The target was a cytochrome c domain-containing protein from Chloroflexota.

Target sequence: MINGTEVPPVADLIPENISEGEQLYMEYCASCHGINLEGALNWKIPLEDGTLPPPPQDNSGHTWHHSDAILQRIVLEGGAKLYGGTMPAFDDQLTQEQAAMILDYFKSQWGKDEREYQWWITVTENK

Starting minibinder sequence: QRLYSPARAFLILMQIALKEGISKDIVHELFDVEFEEQGQKEVSDKEIKEVVELMREEFRRRQ

This is the structural model for those sequences.
Amino acid sequence: MINGTEVPPVADLIPENISEGEQLYMEYCASCHGINLEGALNWKIPLEDGTLPPPPQDNSGHTWHHSDAILQRIVLEGGAKLYGGTMPAFDDQLTQEQAAMILDYFKSQWGKDEREYQWWITVTENK
Amino acid sequence: QRLYSPARAFLILMQIALKEGISKDIVHELFDVEFEEQGQKEVSDKEIKEVVELMREEFRRRQ
């Protein structure tokens, strides 16, 4: 149980998926989101066109607020339709499995409480 | 007396909102204003209870 709510235990991360996810992150994501997952300076401040700069992907950002399904769609379909952002779609370069490996890398960088929240929202989202 | 990380507080608030039918947008907005913008690293039981009441008030206001 997480915080008194009955959910499956938080799944263990598979080291091989984390390692592959890190390589994919460095190849496709780090140029915008930073090699240290730090995001753009002033990432909470919208640009002149109303869009947000690339946010951090570690626990200092808000990525852990979203379910696996939402995060995978953002990576594969980009940000424009989902939240009006400028992040490109990667569905022509990454498979769904590769997107999941990138998420496993993010999860390895989060704290316990962030991981538990994200797990909870993932397993309860379609109630 | 009890202290929580911001992420743990967020989980608690979201679970209450889900149970009471309060929109997730209200939780995000209030968490941002009450804790994140203040730079808080620990959230007390009292602060959680105060934000829960704010969530309920805002939910009623939007009805």

All structures and binding outcomes described here were predicted by computation, and none was measured.

## Variant 1: Ala7

The starting design served as the first template. Its alanine 7, which rested in the first helix against the target's Trp64, Asp113 and Glu114, was changed to aspartate. The change appeared to impair predicted binding. No reliable complex emerged, probably because a new negative charge faced two acidic target residues.

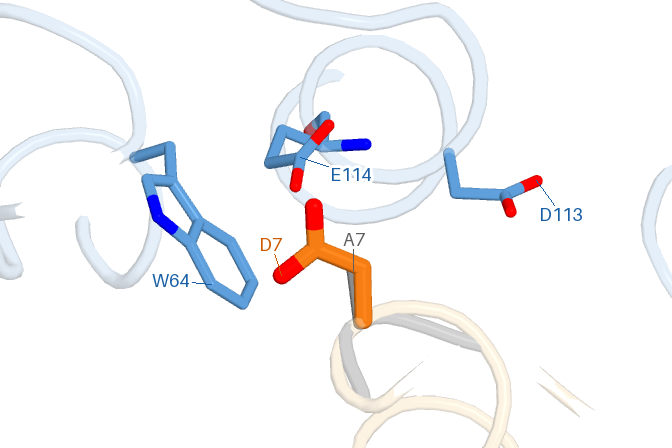
Alanine 7 to aspartate, overlaid on the earlier pose by the target's Trp64, Asp113 and Glu114, with the old side chain gray, the new one orange and target residues blue. The close-ups each come from a single predicted structure, whose polar contacts are dashed; some don't hold up in repeat predictions, and the text doesn't count them.

## Variant 2: Glu36

Glutamate 36, in the binder's second helix, formed a salt bridge with the target's Lys44 and a hydrogen bond with its His62. What was modeled here was a change to methionine, and it appeared to weaken binding. The binder's placement became uncertain, plausibly because methionine could replace neither polar interaction.

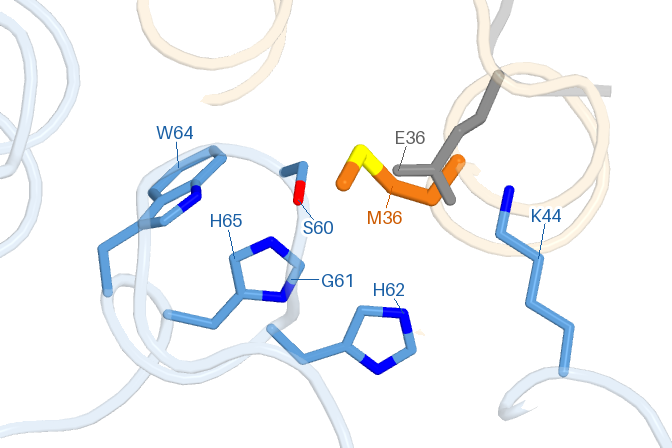
Glutamate 36 to methionine, near the target's Lys44, His62 and His65.

## Variant 3: Arg8 and Gln15

Binder arginine 8 was changed to glutamine, and glutamine 15 to glutamate. The arginine had formed salt bridges with the target's Asp113 and Glu116, while the glutamine had hydrogen-bonded to its Ile2 backbone, Asn3 and Thr5 and leaned on Trp120. In this variant, predicted recognition was poorer than in the template. No dependable pose was found. Losing either the positive charge or the hydrogen-donating amide could have been responsible.

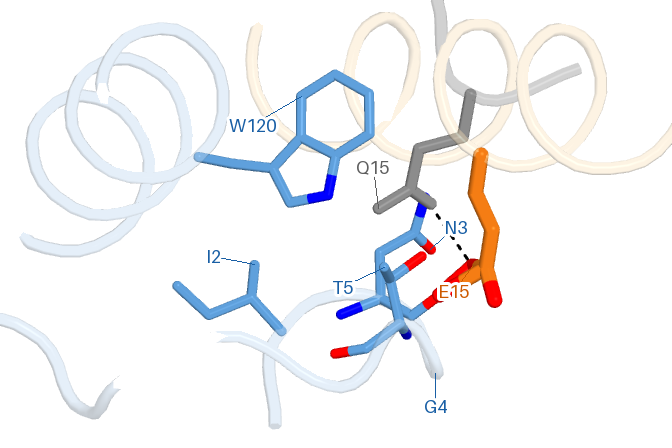
Glutamine 15 to glutamate, with the target's Ile2, Asn3, Thr5 and Trp120.

## Variant 4: Phe10

Phenylalanine 10, in the binder's first helix, lay against the target's Trp64, His65 and Tyr117. Applied to the template, a change to lysine strongly favored predicted binding, and this variant became the template. The binder shifted, and the lysine kept only the Tyr117 contact. Fewer contacts did not explain the gain, though a flexible, positive side chain may have allowed a better fit to this acidic target.

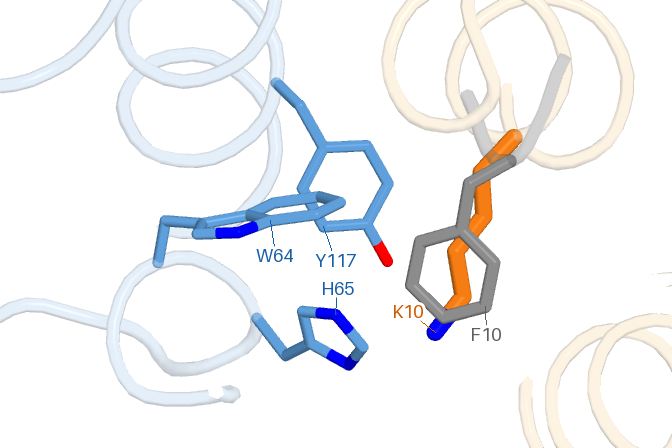
Phenylalanine 10 to lysine, beside the target's Trp64, His65 and Tyr117.

## Variant 5: Glu36

Binder glutamate 36, still packed against and hydrogen-bonded to the target's His62, was changed to aspartate. Predicted binding trailed far behind that of the template. The aspartate only grazed His62, suggesting that a side chain one carbon shorter reached it poorly in this pose.

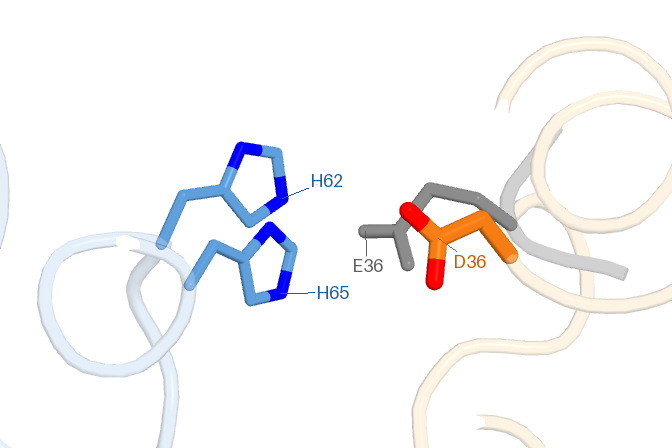
Glutamate 36 to aspartate, near the target's His62 and His65.

## Variant 6: Ser5

Serine 5, in the loop before the binder's first helix, hydrogen-bonded to the target's Asp113. Changing it to tyrosine appeared to impair predicted binding severely. The complex could not be modeled with confidence. Tyrosine retained a hydroxyl, but probably held it too far out, on too bulky a ring.

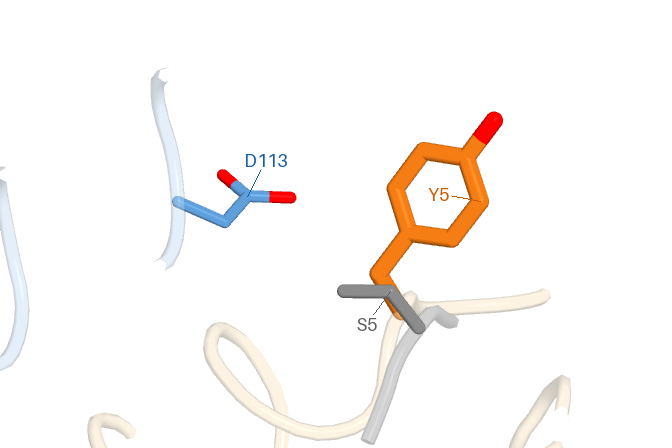
Serine 5 to tyrosine, beside the target's Asp113.

## Variant 7: Glu36

Binder glutamate 36, the partner of the target's His62, was next changed to glutamine. As modeled, this appeared to weaken binding. The glutamine merely brushed the target's Lys44, Ser60, Gly61, His62 and His65, although binder Lys10 gained contact with His65. With length preserved, the loss suggested that the carboxylate mattered.

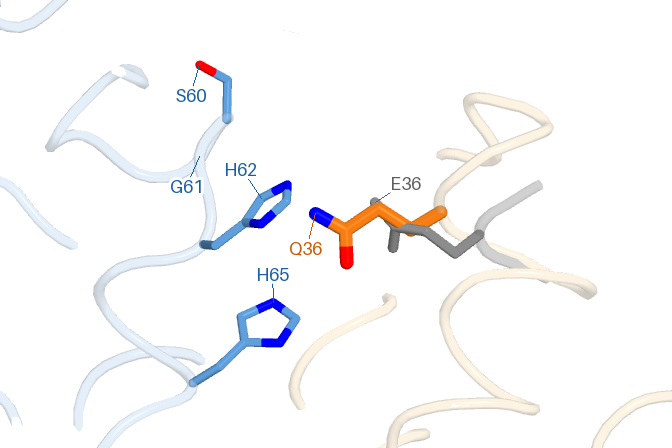
Glutamate 36 to glutamine, with the target's Ser60, Gly61, His62 and His65.

## Variant 8: Ala7

Alanine 7 to aspartate was tried in the Lys10 template, where the alanine still touched the target's Trp64, Asp113 and Glu114. Predicted recognition was much poorer than in the template. Again there was no credible pose, consistent with crowding or charge repulsion.

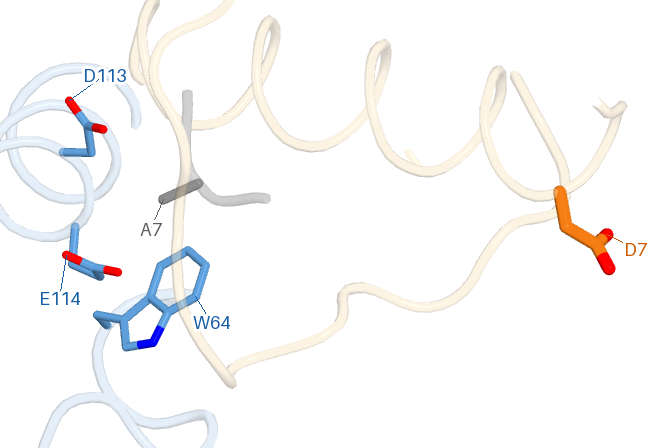
Alanine 7 to aspartate, overlaid on the earlier pose by the target's Trp64, Asp113 and Glu114.

## Variant 9: Arg8 and Leu18

Binder arginine 8, paired with the target's Asp113 and Glu116, was changed to tyrosine, and leucine 18, resting on the target's Trp120, to glutamate. Together, the changes strongly disfavored predicted binding. The binder found no well-defined position. Lost salt bridges and an acid beside the tryptophan ring were both plausible causes, and could not be separated.

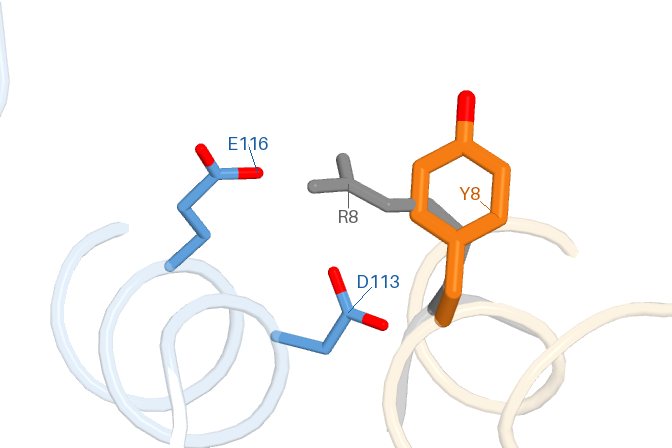
Arginine 8 to tyrosine, facing the target's Asp113 and Glu116.

## Variant 10: Lys24 and Asp32

In the binder's second helix, lysine 24 was changed to arginine and aspartate 32 to glutamate. The lysine had hydrogen-bonded to the side chain and backbone of the target's Thr124, while the aspartate had no lasting contact. Predicted binding surpassed that of the template, and both changes were kept. Arginine made the same bonds and glutamate stayed free of the target, so the contacts neither explained the gain nor singled out one change.

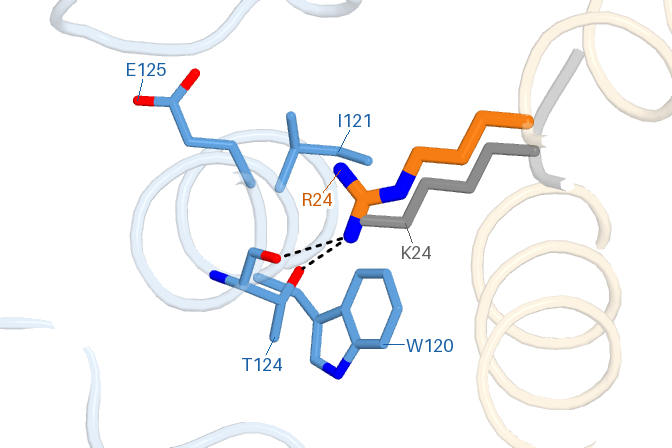
Lysine 24 to arginine, with the target's Trp120, Ile121, Thr124 and Glu125.

## Variant 11: Leu11 and Leu18

Binder leucine 11 was changed to glutamate and leucine 18 to valine. Both had touched the target's Trp120, and Leu11 also met its Thr5, Val7 and Tyr117. The pair appeared to impair predicted binding greatly. No trustworthy complex resulted. Burying a charge against aromatic rings was probably costly, though valine's shorter reach may also have contributed.

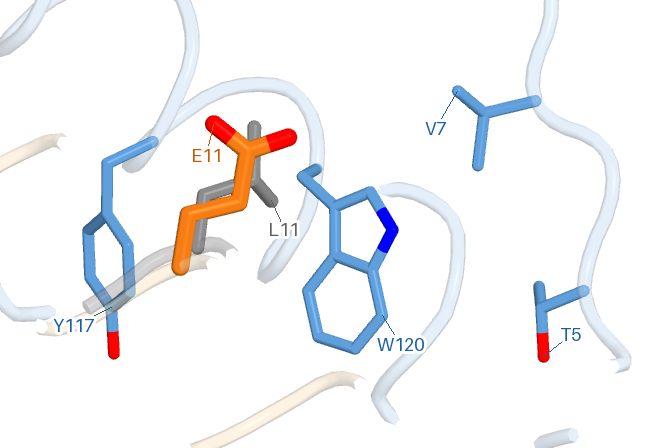
Leucine 11 to glutamate, among the target's Thr5, Val7, Tyr117 and Trp120.

## Variant 12: Glu36

Glutamate 36 to aspartate was modeled in the current template, where the glutamate again hydrogen-bonded to the target's His62. It appeared to weaken predicted binding sharply. The aspartate touched His62 without that bond, and the binder moved. Its Met14 lost the target's Ile121, and its Gln15 traded the target's Thr5 and Glu6 backbone for Ile2. The shorter side chain may thus have disturbed distant contacts.

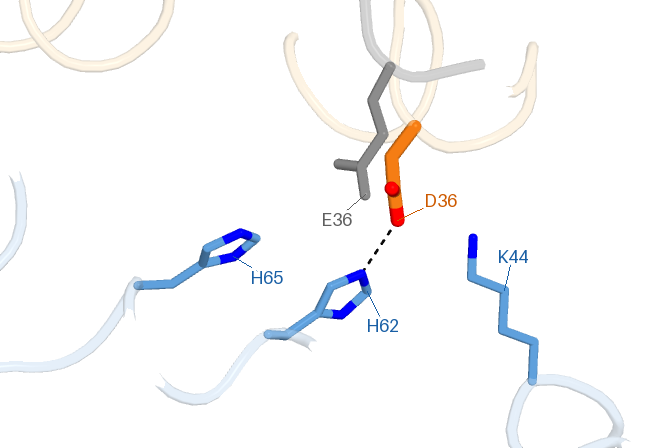
Glutamate 36 to aspartate, near the target's Lys44, His62 and His65.

## Variant 13: Arg2

Arginine 2, in the binder's opening loop, had no persistent target contact and was changed to lysine. Predicted recognition was about equal to that of the template, which was retained. The lysine likewise stayed clear of the target, and the conserved charge probably left little to distinguish them.

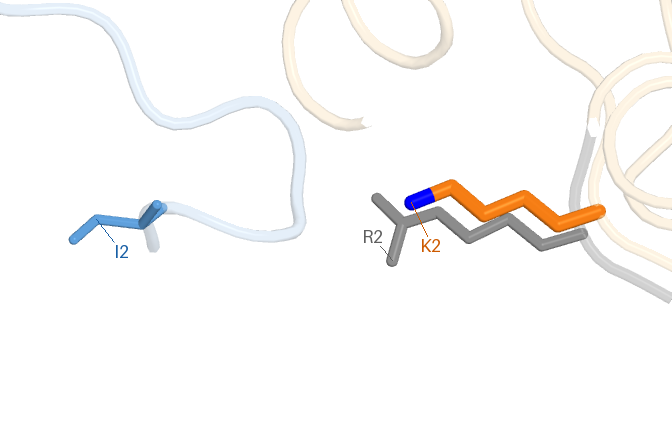
Arginine 2 to lysine, with the target's Ile2.

## Variant 14: Leu18 and Glu36

Binder leucine 18, lying on the target's Trp120, was changed to lysine, and glutamate 36, bonded to the target's His62, to aspartate. Applied to the template, the pair favored predicted binding and was carried forward.

In a shifted pose, the lysine kept the Trp120 contact and hydrogen-bonded to the backbone of the target's Lys127. The aspartate bonded to His62 and formed a salt bridge with the target's Lys44, while binder Gln15 lost the target's Thr5 and Glu6. Since aspartate alone had fared badly in the same template, lysine probably helped, perhaps by favoring a pose the shorter acid could reach from. It was not tested alone.

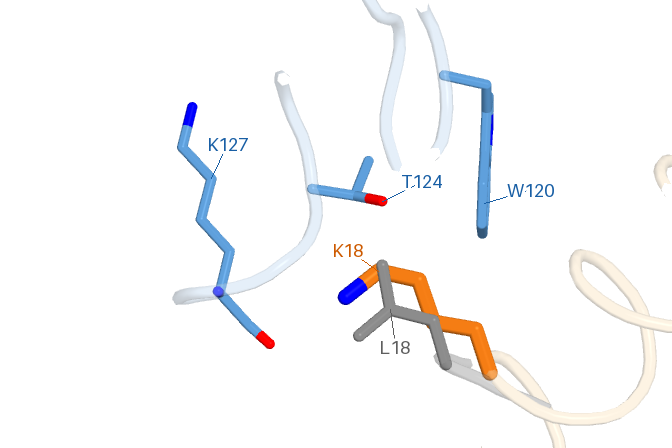
Leucine 18 to lysine, beside the target's Trp120, Thr124 and Lys127.

## Variant 15: Lys10 and Lys19

Binder lysine 10 was changed back to phenylalanine, and lysine 19 to arginine. Lys10 had hydrogen-bonded to the target's His65 and packed against it and Tyr117, whereas Lys19 only skimmed the target's Ile2. Predicted binding fell far short of the template's. Phenylalanine touched the target's Trp64 and Tyr117, arginine made no stable contact, and binder Asp36 lost its packing against the target's His62. This fitted the earlier preference for lysine at position 10, although arginine's share remained unknown.

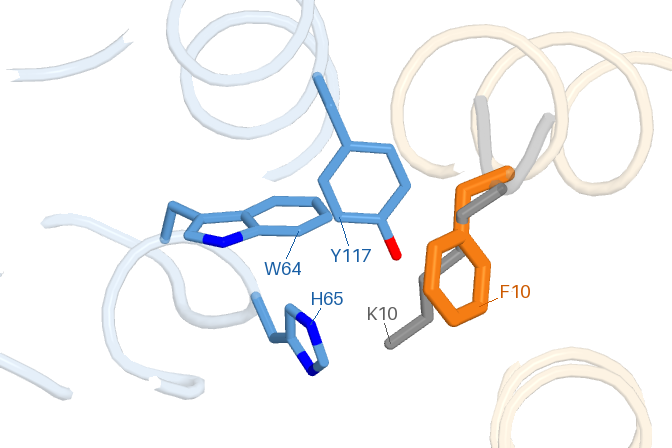
Lysine 10 to phenylalanine, beside the target's Trp64, His65 and Tyr117.

## Variant 16: Val51

Valine 51, in the binder's third helix, made no regular contact with the target. Changing it to methionine appeared to impair predicted binding severely. Methionine also stayed off the target, yet binder Met14 lost the target's Ile121 and binder Asp36 lost its salt bridge to the target's Lys44. New hydrogen bonds joined binder Glu32 to target His65, and the Asp36 backbone to Lys44. The larger side chain may have altered how the binder's helices packed.

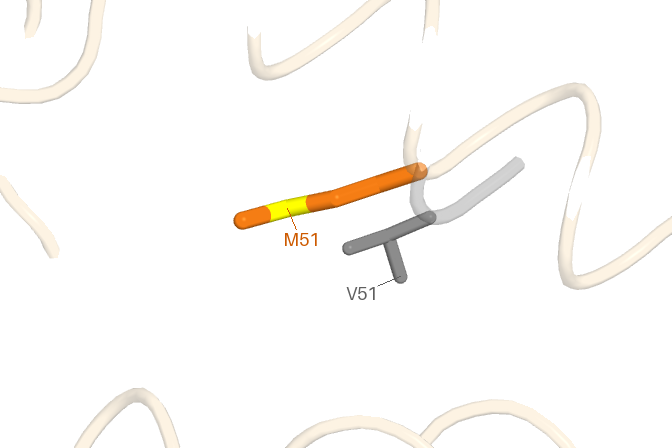
Valine 51 to methionine, with no target residue close enough to draw.

## Variant 17: Ala7

Binder alanine 7, nestled against the target's Trp64, Asp113 and Glu114, was changed to lysine. In the model, this appeared to weaken binding greatly. No convincing pose remained. Because both charges had now fared poorly here, lack of room was the likeliest shared reason.

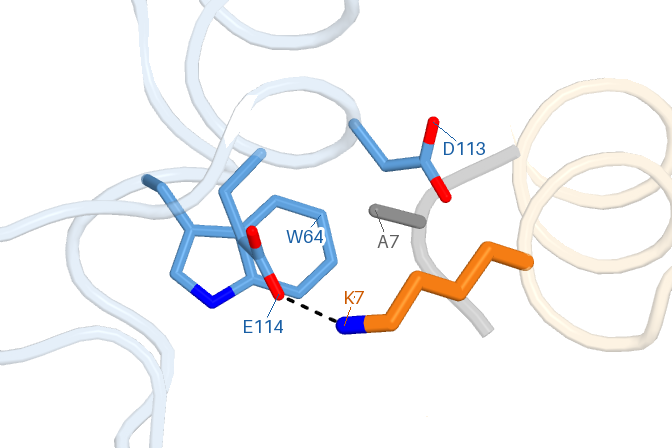
Alanine 7 to lysine, with the target's Trp64, Asp113 and Glu114.

## Variant 18: His28

Histidine 28, in the binder's second helix, only lightly touched the target's His65 and Tyr117 and was changed to serine. Predicted recognition improved over the template, and the change was kept. Serine made no sustained contact, and binder Arg24 lost contact with the target's Glu125. Removing a poorly fitting ring may have helped, but the contacts did not explain the gain.

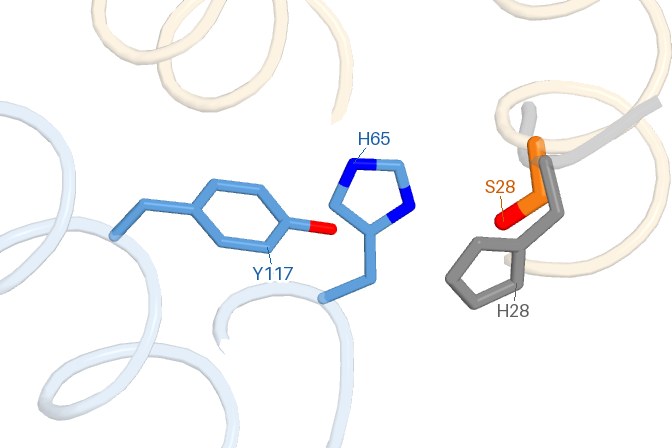
Histidine 28 to serine, near the target's His65 and Tyr117.

## The final design

Variant 18 was the best overall, with a confidently modeled interface and far better predicted binding than the starting design. It carried the new residues Lys10, Lys18, Arg24, Ser28, Glu32 and Asp36.

Final sequence: QRLYSPARAKLILMQIAKKEGISRDIVSELFEVEFDEQGQKEVSDKEIKEVVELMREEFRRRQ

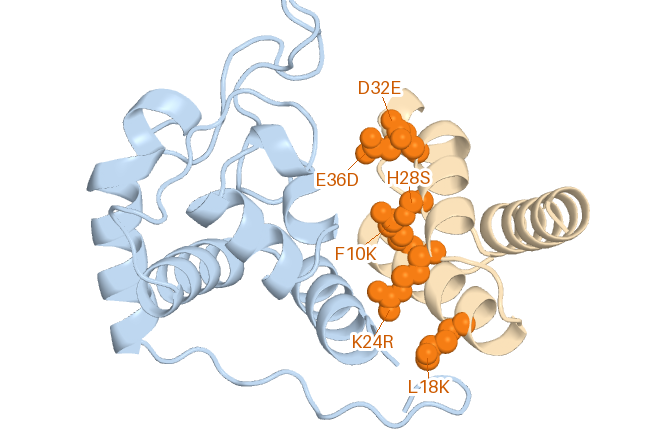
The final complex, with the target pale blue, the binder pale orange and side chains that differ from the start as orange spheres.

## What the predictions favored

The binder's first helix carried most of the modeled interface. At the target's acidic patch, the predictions favored a small hydrogen-bonding Ser5 for Asp113, a compact Ala7 beside Trp64, Asp113 and Glu114, and a positive Arg8 for Asp113 and Glu116. The target's Tyr117 and Trp120 were covered by the binder's nonpolar Leu11 and Met14, with Gln15 and Lys18 also resting on Trp120. Binder position 10 favored lysine over phenylalanine, bonding to the target's His65 while lying against Tyr117.

On the binder's second helix, Arg24 donated hydrogen bonds to the target's Thr124 and Ile121 backbone, and position 28 favored a small serine over histidine. Position 36 called for an acid that could reach the target's His62, with aspartate favored only alongside Lys18.

The predictions argued against tyrosine at binder position 5, larger charged residues at 7, neutral replacements at 36 and methionine at 51, away from the interface. Removing Arg8 or placing glutamate at 11, 15 or 18 also looked unfavorable, although those changes were tested only in pairs.